The target is a bacterial lipoyl-binding domain-containing protein.

Target sequence: MQNENELRKLNIDETIYETEVPDSFNKRWIPPDIRLVNAFIPGTVVEVKTTAGTVVKEGDVLLILDAMKMYNEITAPVSGTVDVVAVSAGERVEKNQLLVRLK

Starting binder sequence: GNEDDEEIKEFLYQIYNIMKEELKKSGKPISVQIRLKGYGFRNIIKSIDDVEKFYKFLLIVFVEDQ

A model of the two together, with the target as the first chain:
């Protein structure tokens, strides 16, 4: 209910922009299980910043993915406990490959 | 379809413009975090060139690589 109506957020430093996301965006980008943190683009894992058993909050950085010559910090989409870290630093990953599973 | 792509492109272009304005206002590198339901990632944007790269990245991720 409340989570279903939450605004999408763009956070730039300490400024949060709450924008109305197009309906087509929502249809395209809601994964079936948000506790499965998958790569949304192919890349190479630069660093893994978490381990199984770690308690994380939404927004905590889990790992760094080098994609398109940019370092992308992959963050926890929800709070939880890290169940599995499925990748290692230096590993090439493909789109939709599991990176981290939360519980 | 193509209508959905154009709506998403317009949304991403708004984000692109916000990033450019915030970079100008701050005069220093900015941290840009995008939070969608089920997805989260963050990038450090140090220059206008980085804004252009990140905008292209967003187009690929959210429009082209479907």
């Amino acid at each position: 209910m409340q989570n279903e109506n939450e605004l999408r957020k763009l956070n730039i430093d300490e400024t949060i922009y709450e924008t109305e996301v197009p309906d087509s965006f929502n249809k395209r980008w809601i994964p079936p299980d948000i506790r499965l943190v998958n790569a949304f683009i192919p890349g190479t894992v630069v660093e893994v910043k978490t381990t199984a058993g770690t308690v994380v909050k939404e927004g905590d950085v889990l790992l760094i993915l080098d994609a398109m010559k940019m370092y992308n910090e992959i963050t926890a989409p929800v709070s939880g406990t890290v169940d599995v870290v499925a990748v290692s630093a230096g590993e090439r990953v493909e789109k939709n490959q599991l990176l981290v599973r939360l519980k | 379809g193509n209508e959905d792509d154009e709506e998403i492109k317009e949304f991403l272009y708004q984000i692109y413009n916000i990033m450019k304005e915030e970079l100008k206002k701050s005069g220093k590198p900015i941290s840009v975090q995008i939070r969608l339901k089920g997805y989260g990632f963050r990038n450090i944007i140090k220059s206008i060139d980085d804004v252009e790269k990140f905008y292209k990245f967003l187009l690929i991720v959210f429009v082209e690589d479907q």

Every structure and binding effect described here is a computational prediction, not a measurement.

Problem: What's the predicted binding verdict on N43F, in the binder's second strand?

Solution: Unfavorable, with weaker binding expected. Asn43 packs against the target's Met70 and Asn72 and hydrogen-bonds to the latter. Phenylalanine cannot make that bond and may be too bulky, but the variant has no reliable modelled pose, so the cause is uncertain. The starting design remains the parent sequence.

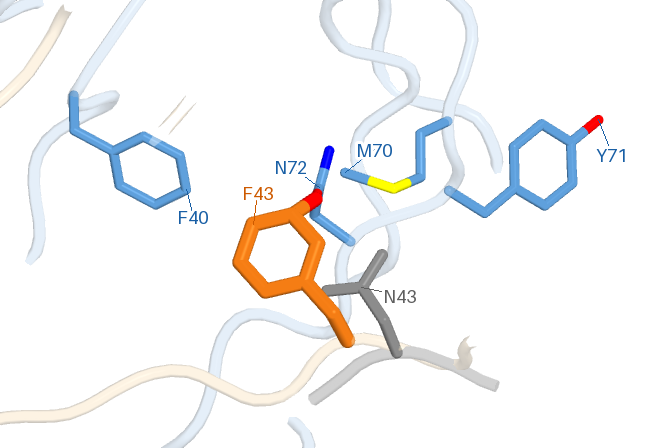
N43F, with the old side chain in gray, the new one in orange, and target residues Phe40, Met70, Tyr71 and Asn72 in blue. These views use one predicted model apiece and draw its polar contacts as dashes; the description keeps to bonds found in a majority of the models.

Problem: Does Q33H, in the first strand, tend to improve or spoil predicted binding?

Solution: It tends to improve it. Gln33 hydrogen-bonds to the target's Asn11 through both backbone and side chain. Histidine keeps the backbone pairing, while its ring packs against the target's Gly59 and Thr75 and hydrogen-bonds to Thr75. Combining packing with a polar bond probably explains the gain. Q33H joins the parent sequence.

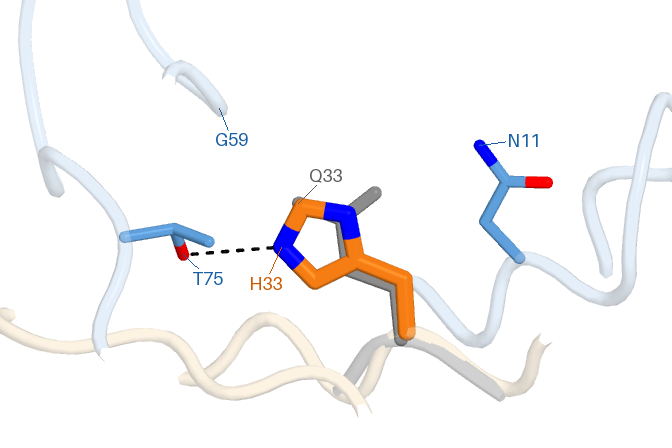
Q33H beside the target's Asn11, Gly59 and Thr75.

Problem: Does D65N, late in the second helix, show enhanced predicted affinity over the parent sequence?

Solution: No, comparable. The backbone of Asp65 hydrogen-bonds to the target's Lys95. Asparagine keeps this and adds packing and side-chain hydrogen bonding to the same lysine. Losing a negative charge near Lys95 may offset those additions. The change is not kept.

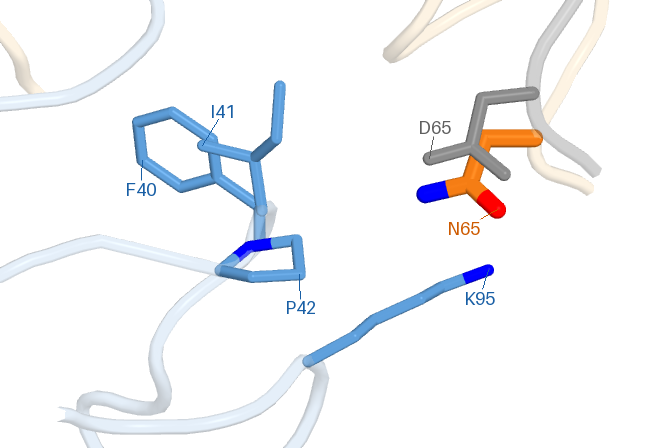
D65N with the target's Phe40, Ile41, Pro42 and Lys95.

Problem: How is E22R, in the first helix, expected to affect binding?

Solution: Indifferent, with no real shift predicted. Glu22 lies against the target's Ile12 and Tyr17 and hydrogen-bonds to the tyrosine. Arginine still touches Ile12 but bonds to the target's Thr15 instead. This looks like an even trade between long polar side chains, despite the reversed charge. Glu22 stays.

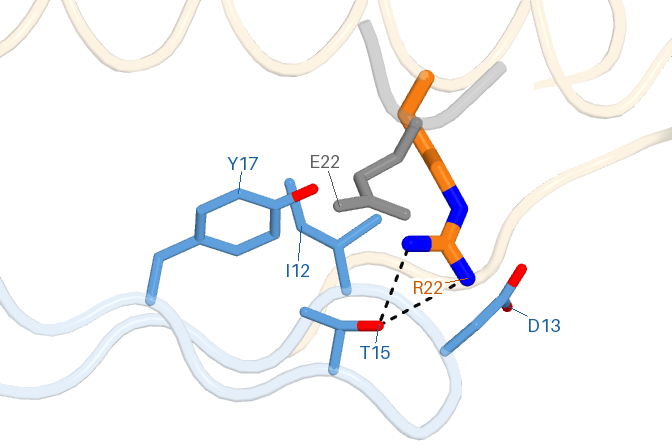
E22R among the target's Ile12, Asp13, Thr15 and Tyr17.

Problem: Is I30K, in the first strand, predicted to help or harm binding?

Solution: It tends to harm it. Ile30 packs against the target's Ile12. Lysine keeps that contact and adds a salt bridge to the target's Asp13, so these contacts alone do not explain the loss. Branched, nonpolar isoleucine may better support the strand, and an exposed salt bridge often adds little. Ile30 is retained.

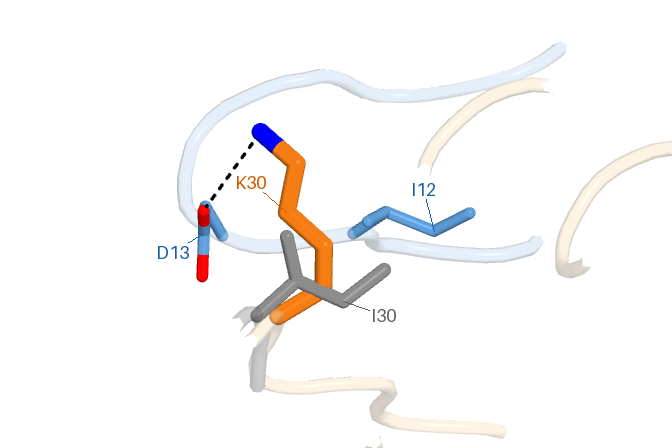
I30K next to the target's Ile12 and Asp13.

Problem: Does F57M, in the second helix, raise predicted affinity above that of the parent sequence?

Solution: Yes, it is enhanced. Phe57 meets the target's Phe40, Ile41, Met68, Met70 and Asn72. Methionine keeps Phe40, Met68 and Asn72, and also reaches Met70 in later models. Since it gains no new partner, the benefit may come from a flexible chain fitting this largely nonpolar patch better than a rigid ring. F57M is carried forward.

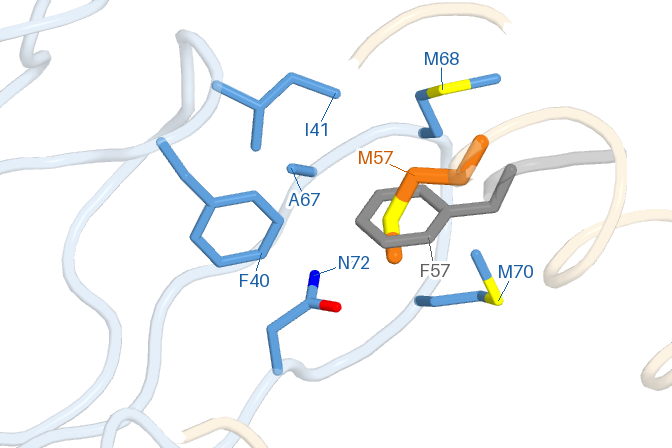
F57M amid the target's Phe40, Ile41, Ala67, Met68, Met70 and Asn72.

Problem: What's the computed verdict on I18K, in the first helix?

Solution: Indifferent, with predicted binding about the same. Both isoleucine and lysine rest on the target's Leu10 and Tyr17. Lysine's hydrocarbon stem can probably supply the packing while its charged tip stays in water. The parent sequence keeps Ile18.

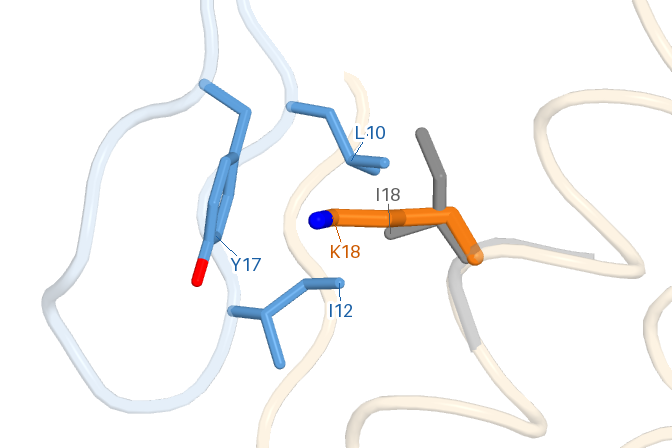
I18K with the target's Leu10, Ile12 and Tyr17.

Problem: Would R42P, in the second strand, improve or spoil modelled binding?

Solution: It is predicted to spoil it severely. Arg42 pairs backbone to backbone with the target's Glu73, packs against it and forms a salt bridge with it. Proline has neither a backbone NH nor a charge, so it probably disrupts both the strand pairing and the salt bridge. The variant yields no trustworthy pose, leaving these effects unseparated. Arg42 stays.

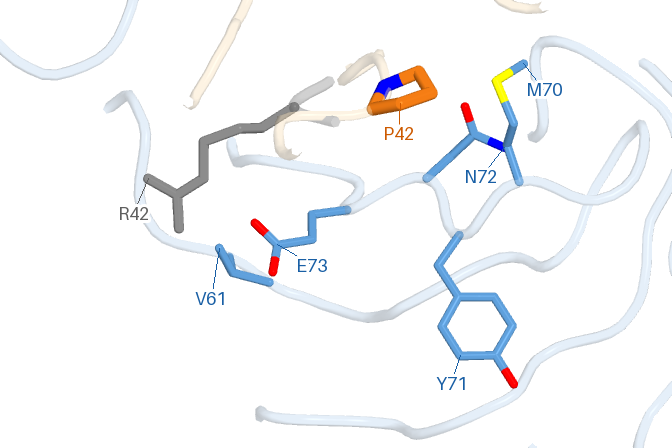
R42P laid onto the earlier design's pose, with the target's Val61, Met70, Tyr71, Asn72 and Glu73.

Problem: Does G40S, also in the second strand, show enhanced predicted affinity over the parent sequence?

Solution: Yes, enhanced. Gly40 makes backbone hydrogen bonds with the target's Thr75. Serine preserves them, bonds to Thr75 through its hydroxyl and packs against the target's Pro77. A small polar side chain seems to fill spare room here. Nearby, the binder's Tyr39 gains a hydrogen bond to the target's Asn96, although the first helix loses touch with the target's Arg28. G40S enters the parent sequence.

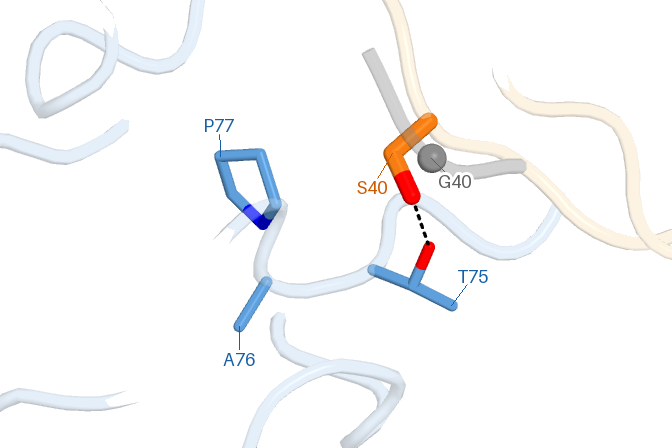
G40S beside the target's Thr75, Ala76 and Pro77.

Problem: What's the predicted binding verdict on F62H, in the second helix?

Solution: Strongly unfavorable, with much weaker binding expected. Phe62 packs against the target's Phe25, whereas histidine only grazes Phe25 and Arg28. The neighboring binder residue Val61 also loses contact with the target's Ile41. The smaller, more polar ring probably covers this hydrophobic surface poorly. The change is dropped.

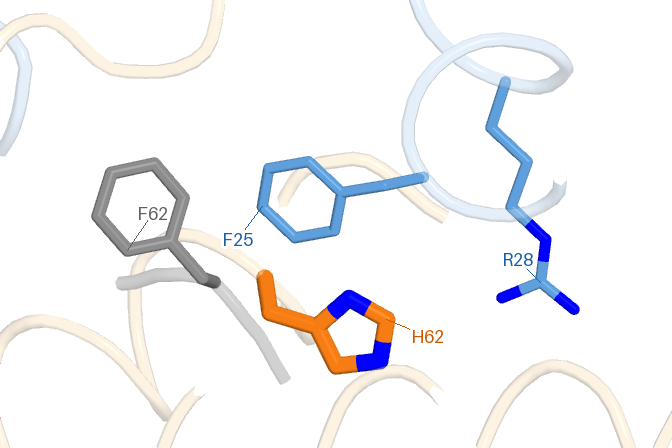
F62H near the target's Phe25 and Arg28.

Problem: Does K37M, in the loop between the binder's strands, tend to improve or spoil predicted binding?

Solution: It seems to do neither. Lys37 lies against the target's Phe25 and Trp29, while methionine lies against Phe25 and Arg28. Either long side chain can apparently cover Phe25, charged or not. The binder's Asp5 regains a salt bridge with the target's Arg28, with no net benefit. Lys37 remains.

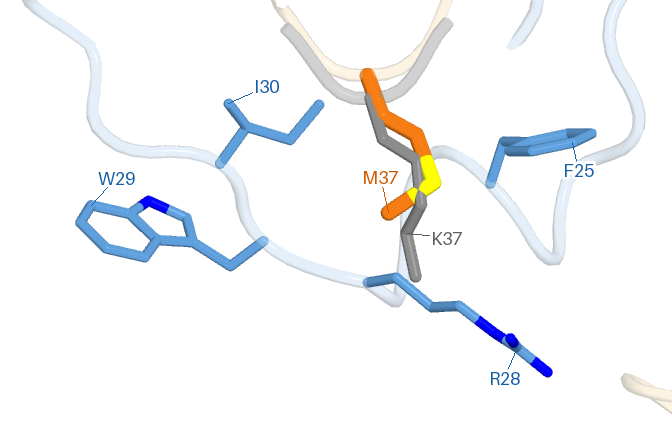
K37M with the target's Phe25, Arg28, Trp29 and Ile30.

Problem: Is F54L, in the second helix, expected to bind more tightly than the parent sequence?

Solution: No, predicted affinity is comparable. Phenylalanine and leucine both pack against the target's Met70, which suggests that this contact does not need an aromatic ring. Phe54 is left in place.

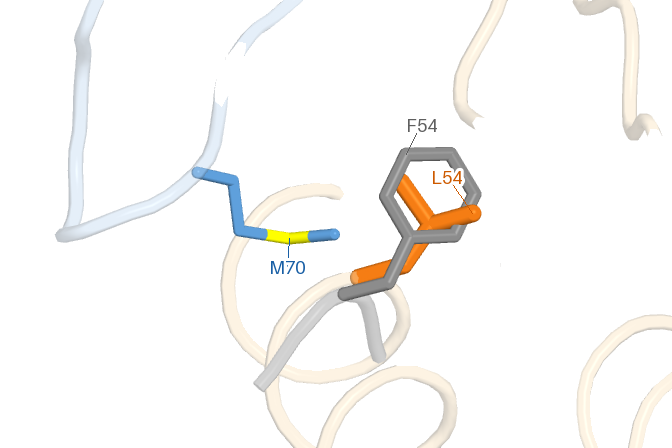
F54L against the target's Met70.

Problem: What's the computed verdict on F41L, in the second strand?

Solution: Unfavorable, with weaker binding predicted. The binder's Phe41 packs against the target's Phe40. Leucine does too, and adds a backbone hydrogen bond to the target's Thr75, while the binder's Val61 loses its backbone bond to the target's Lys95. These contacts do not clearly explain the result, but the aromatic ring may fill the space better. Phe41 stays.

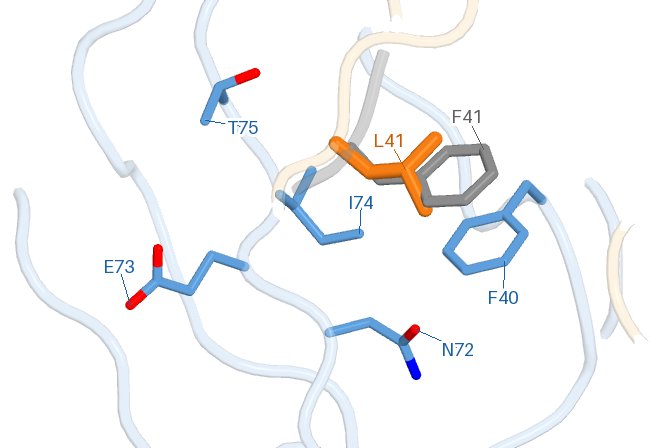
F41L with the target's Phe40, Asn72, Glu73, Ile74 and Thr75.

Problem: Is S40L, in the second strand, predicted to help or harm binding?

Solution: It is predicted to harm it greatly. Ser40 hydrogen-bonds to the target's Thr75 and touches its Pro77, but with leucine the binder cannot be placed with confidence. Glycine also lacks a hydroxyl yet gives a defined pose, so leucine's bulk is the likelier problem. Ser40 is retained.

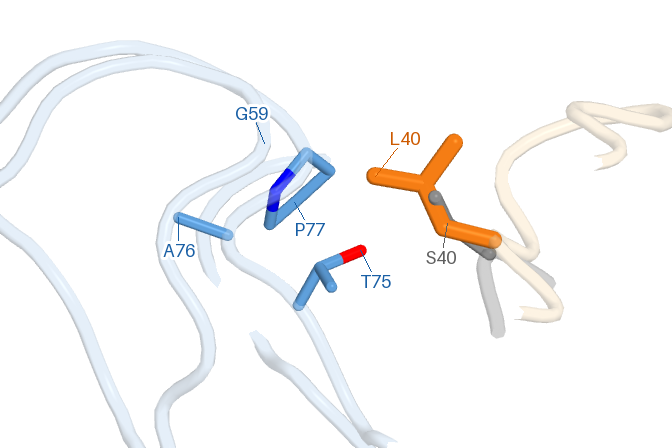
S40L with the target's Gly59, Thr75, Ala76 and Pro77.

Problem: Does G1S, at the binder's N-terminus, show enhanced predicted affinity over the parent sequence?

Solution: No, comparable. Neither glycine nor serine makes lasting contact with the target, so the added hydroxyl presumably has little to act on. The change is not adopted.

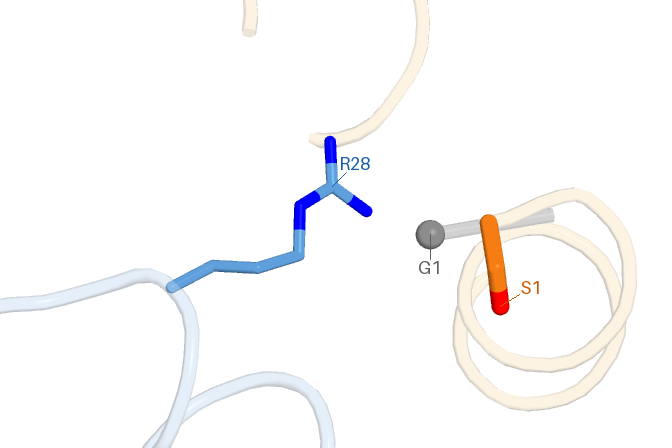
G1S shown with the target's Arg28.

Problem: What's the predicted binding verdict on I15L, in the first helix?

Solution: Indifferent, with no real difference expected. Ile15 touches the target's Leu10, while leucine has no consistent partner on the target. The binder's Val61 again loses its bond to the target's Lys95. Neither contact appears essential, so that bond alone is unlikely to explain the F41L result. Ile15 stays.

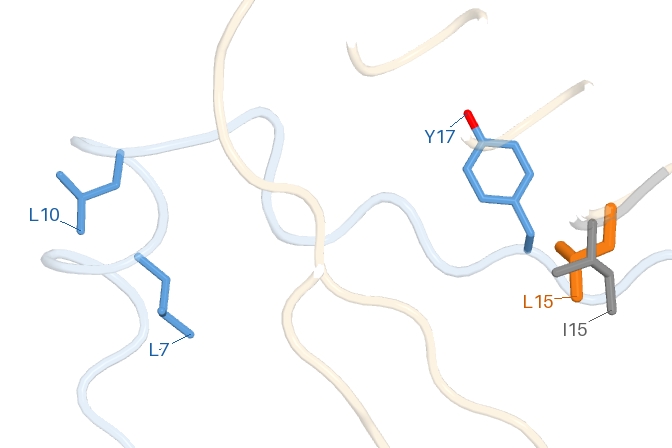
I15L near the target's Leu7, Leu10 and Tyr17.

Problem: Does M57Q, in the second helix, tend to improve or spoil modelled binding?

Solution: It tends to spoil it. Met57 packs against the target's Phe40, Met68, Met70 and Asn72. Glutamine exchanges Met70 and Asn72 for Ile41 and hydrogen-bonds to the backbone of the target's Ala67. That bond probably fails to repay the cost of burying an amide among nonpolar groups. With phenylalanine also trailing methionine, the site seems to prefer a side chain that is both flexible and hydrophobic. Met57 is kept.

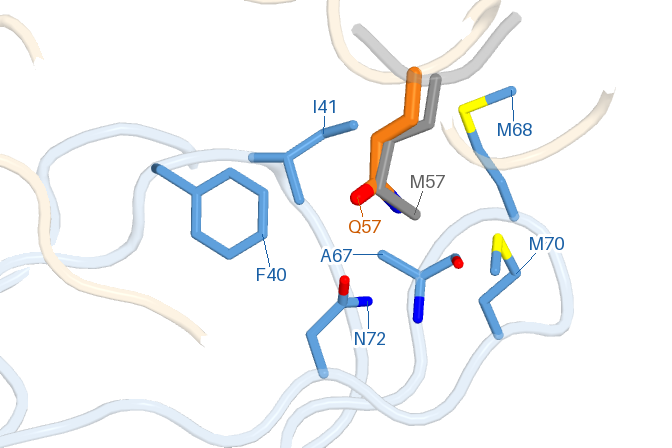
M57Q amid the target's Phe40, Ile41, Ala67, Met68, Met70 and Asn72.

The best design overall carries Q33H, G40S and F57M. Its interface is modelled with confidence, and it is predicted to bind far better than the starting design.

Final binder sequence: GNEDDEEIKEFLYQIYNIMKEELKKSGKPISVHIRLKGYSFRNIIKSIDDVEKFYKMLLIVFVEDQ

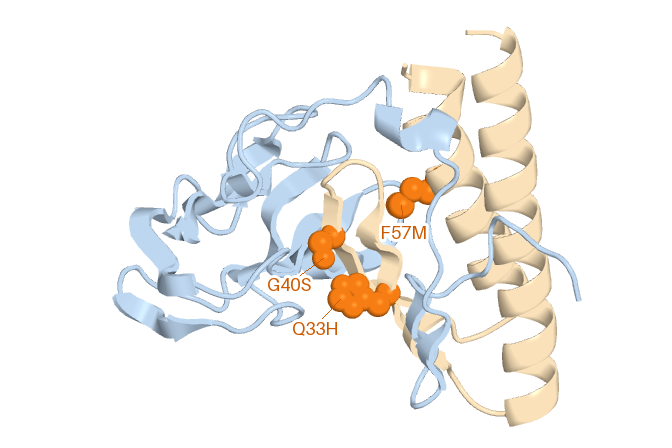
The whole final complex, with the target in pale blue, the binder in pale orange and the side chains that differ from the start as orange spheres.

The predictions favor a binder whose strands pair with the target's backbone at Asn11 and Asp13, and at Glu73 and Thr75. Around the target's Thr75, they favor histidine at binder position 33 and a small hydrogen-bonding serine at 40. Binder Arg42 and Asn43 supply polar partners for the target's Glu73 and Asn72.

Nonpolar packing carries much of the rest. The models prefer flexible methionine at binder position 57 against the target's Phe40, Met68 and Met70, phenylalanine at 41 against its Phe40, phenylalanine at 62 against its Phe25, and isoleucine at 30 against its Ile12. Binder positions 1, 15, 18, 22, 37, 54 and 65 tolerate the changes tried, with no predicted gain.

The predictions argue most strongly against proline at binder position 42, a bulky residue at 40 and histidine at 62. They also disfavor phenylalanine at 43, leucine at 41, and giving up a hydrophobic side chain at 30 or 57 for a salt bridge or hydrogen bond.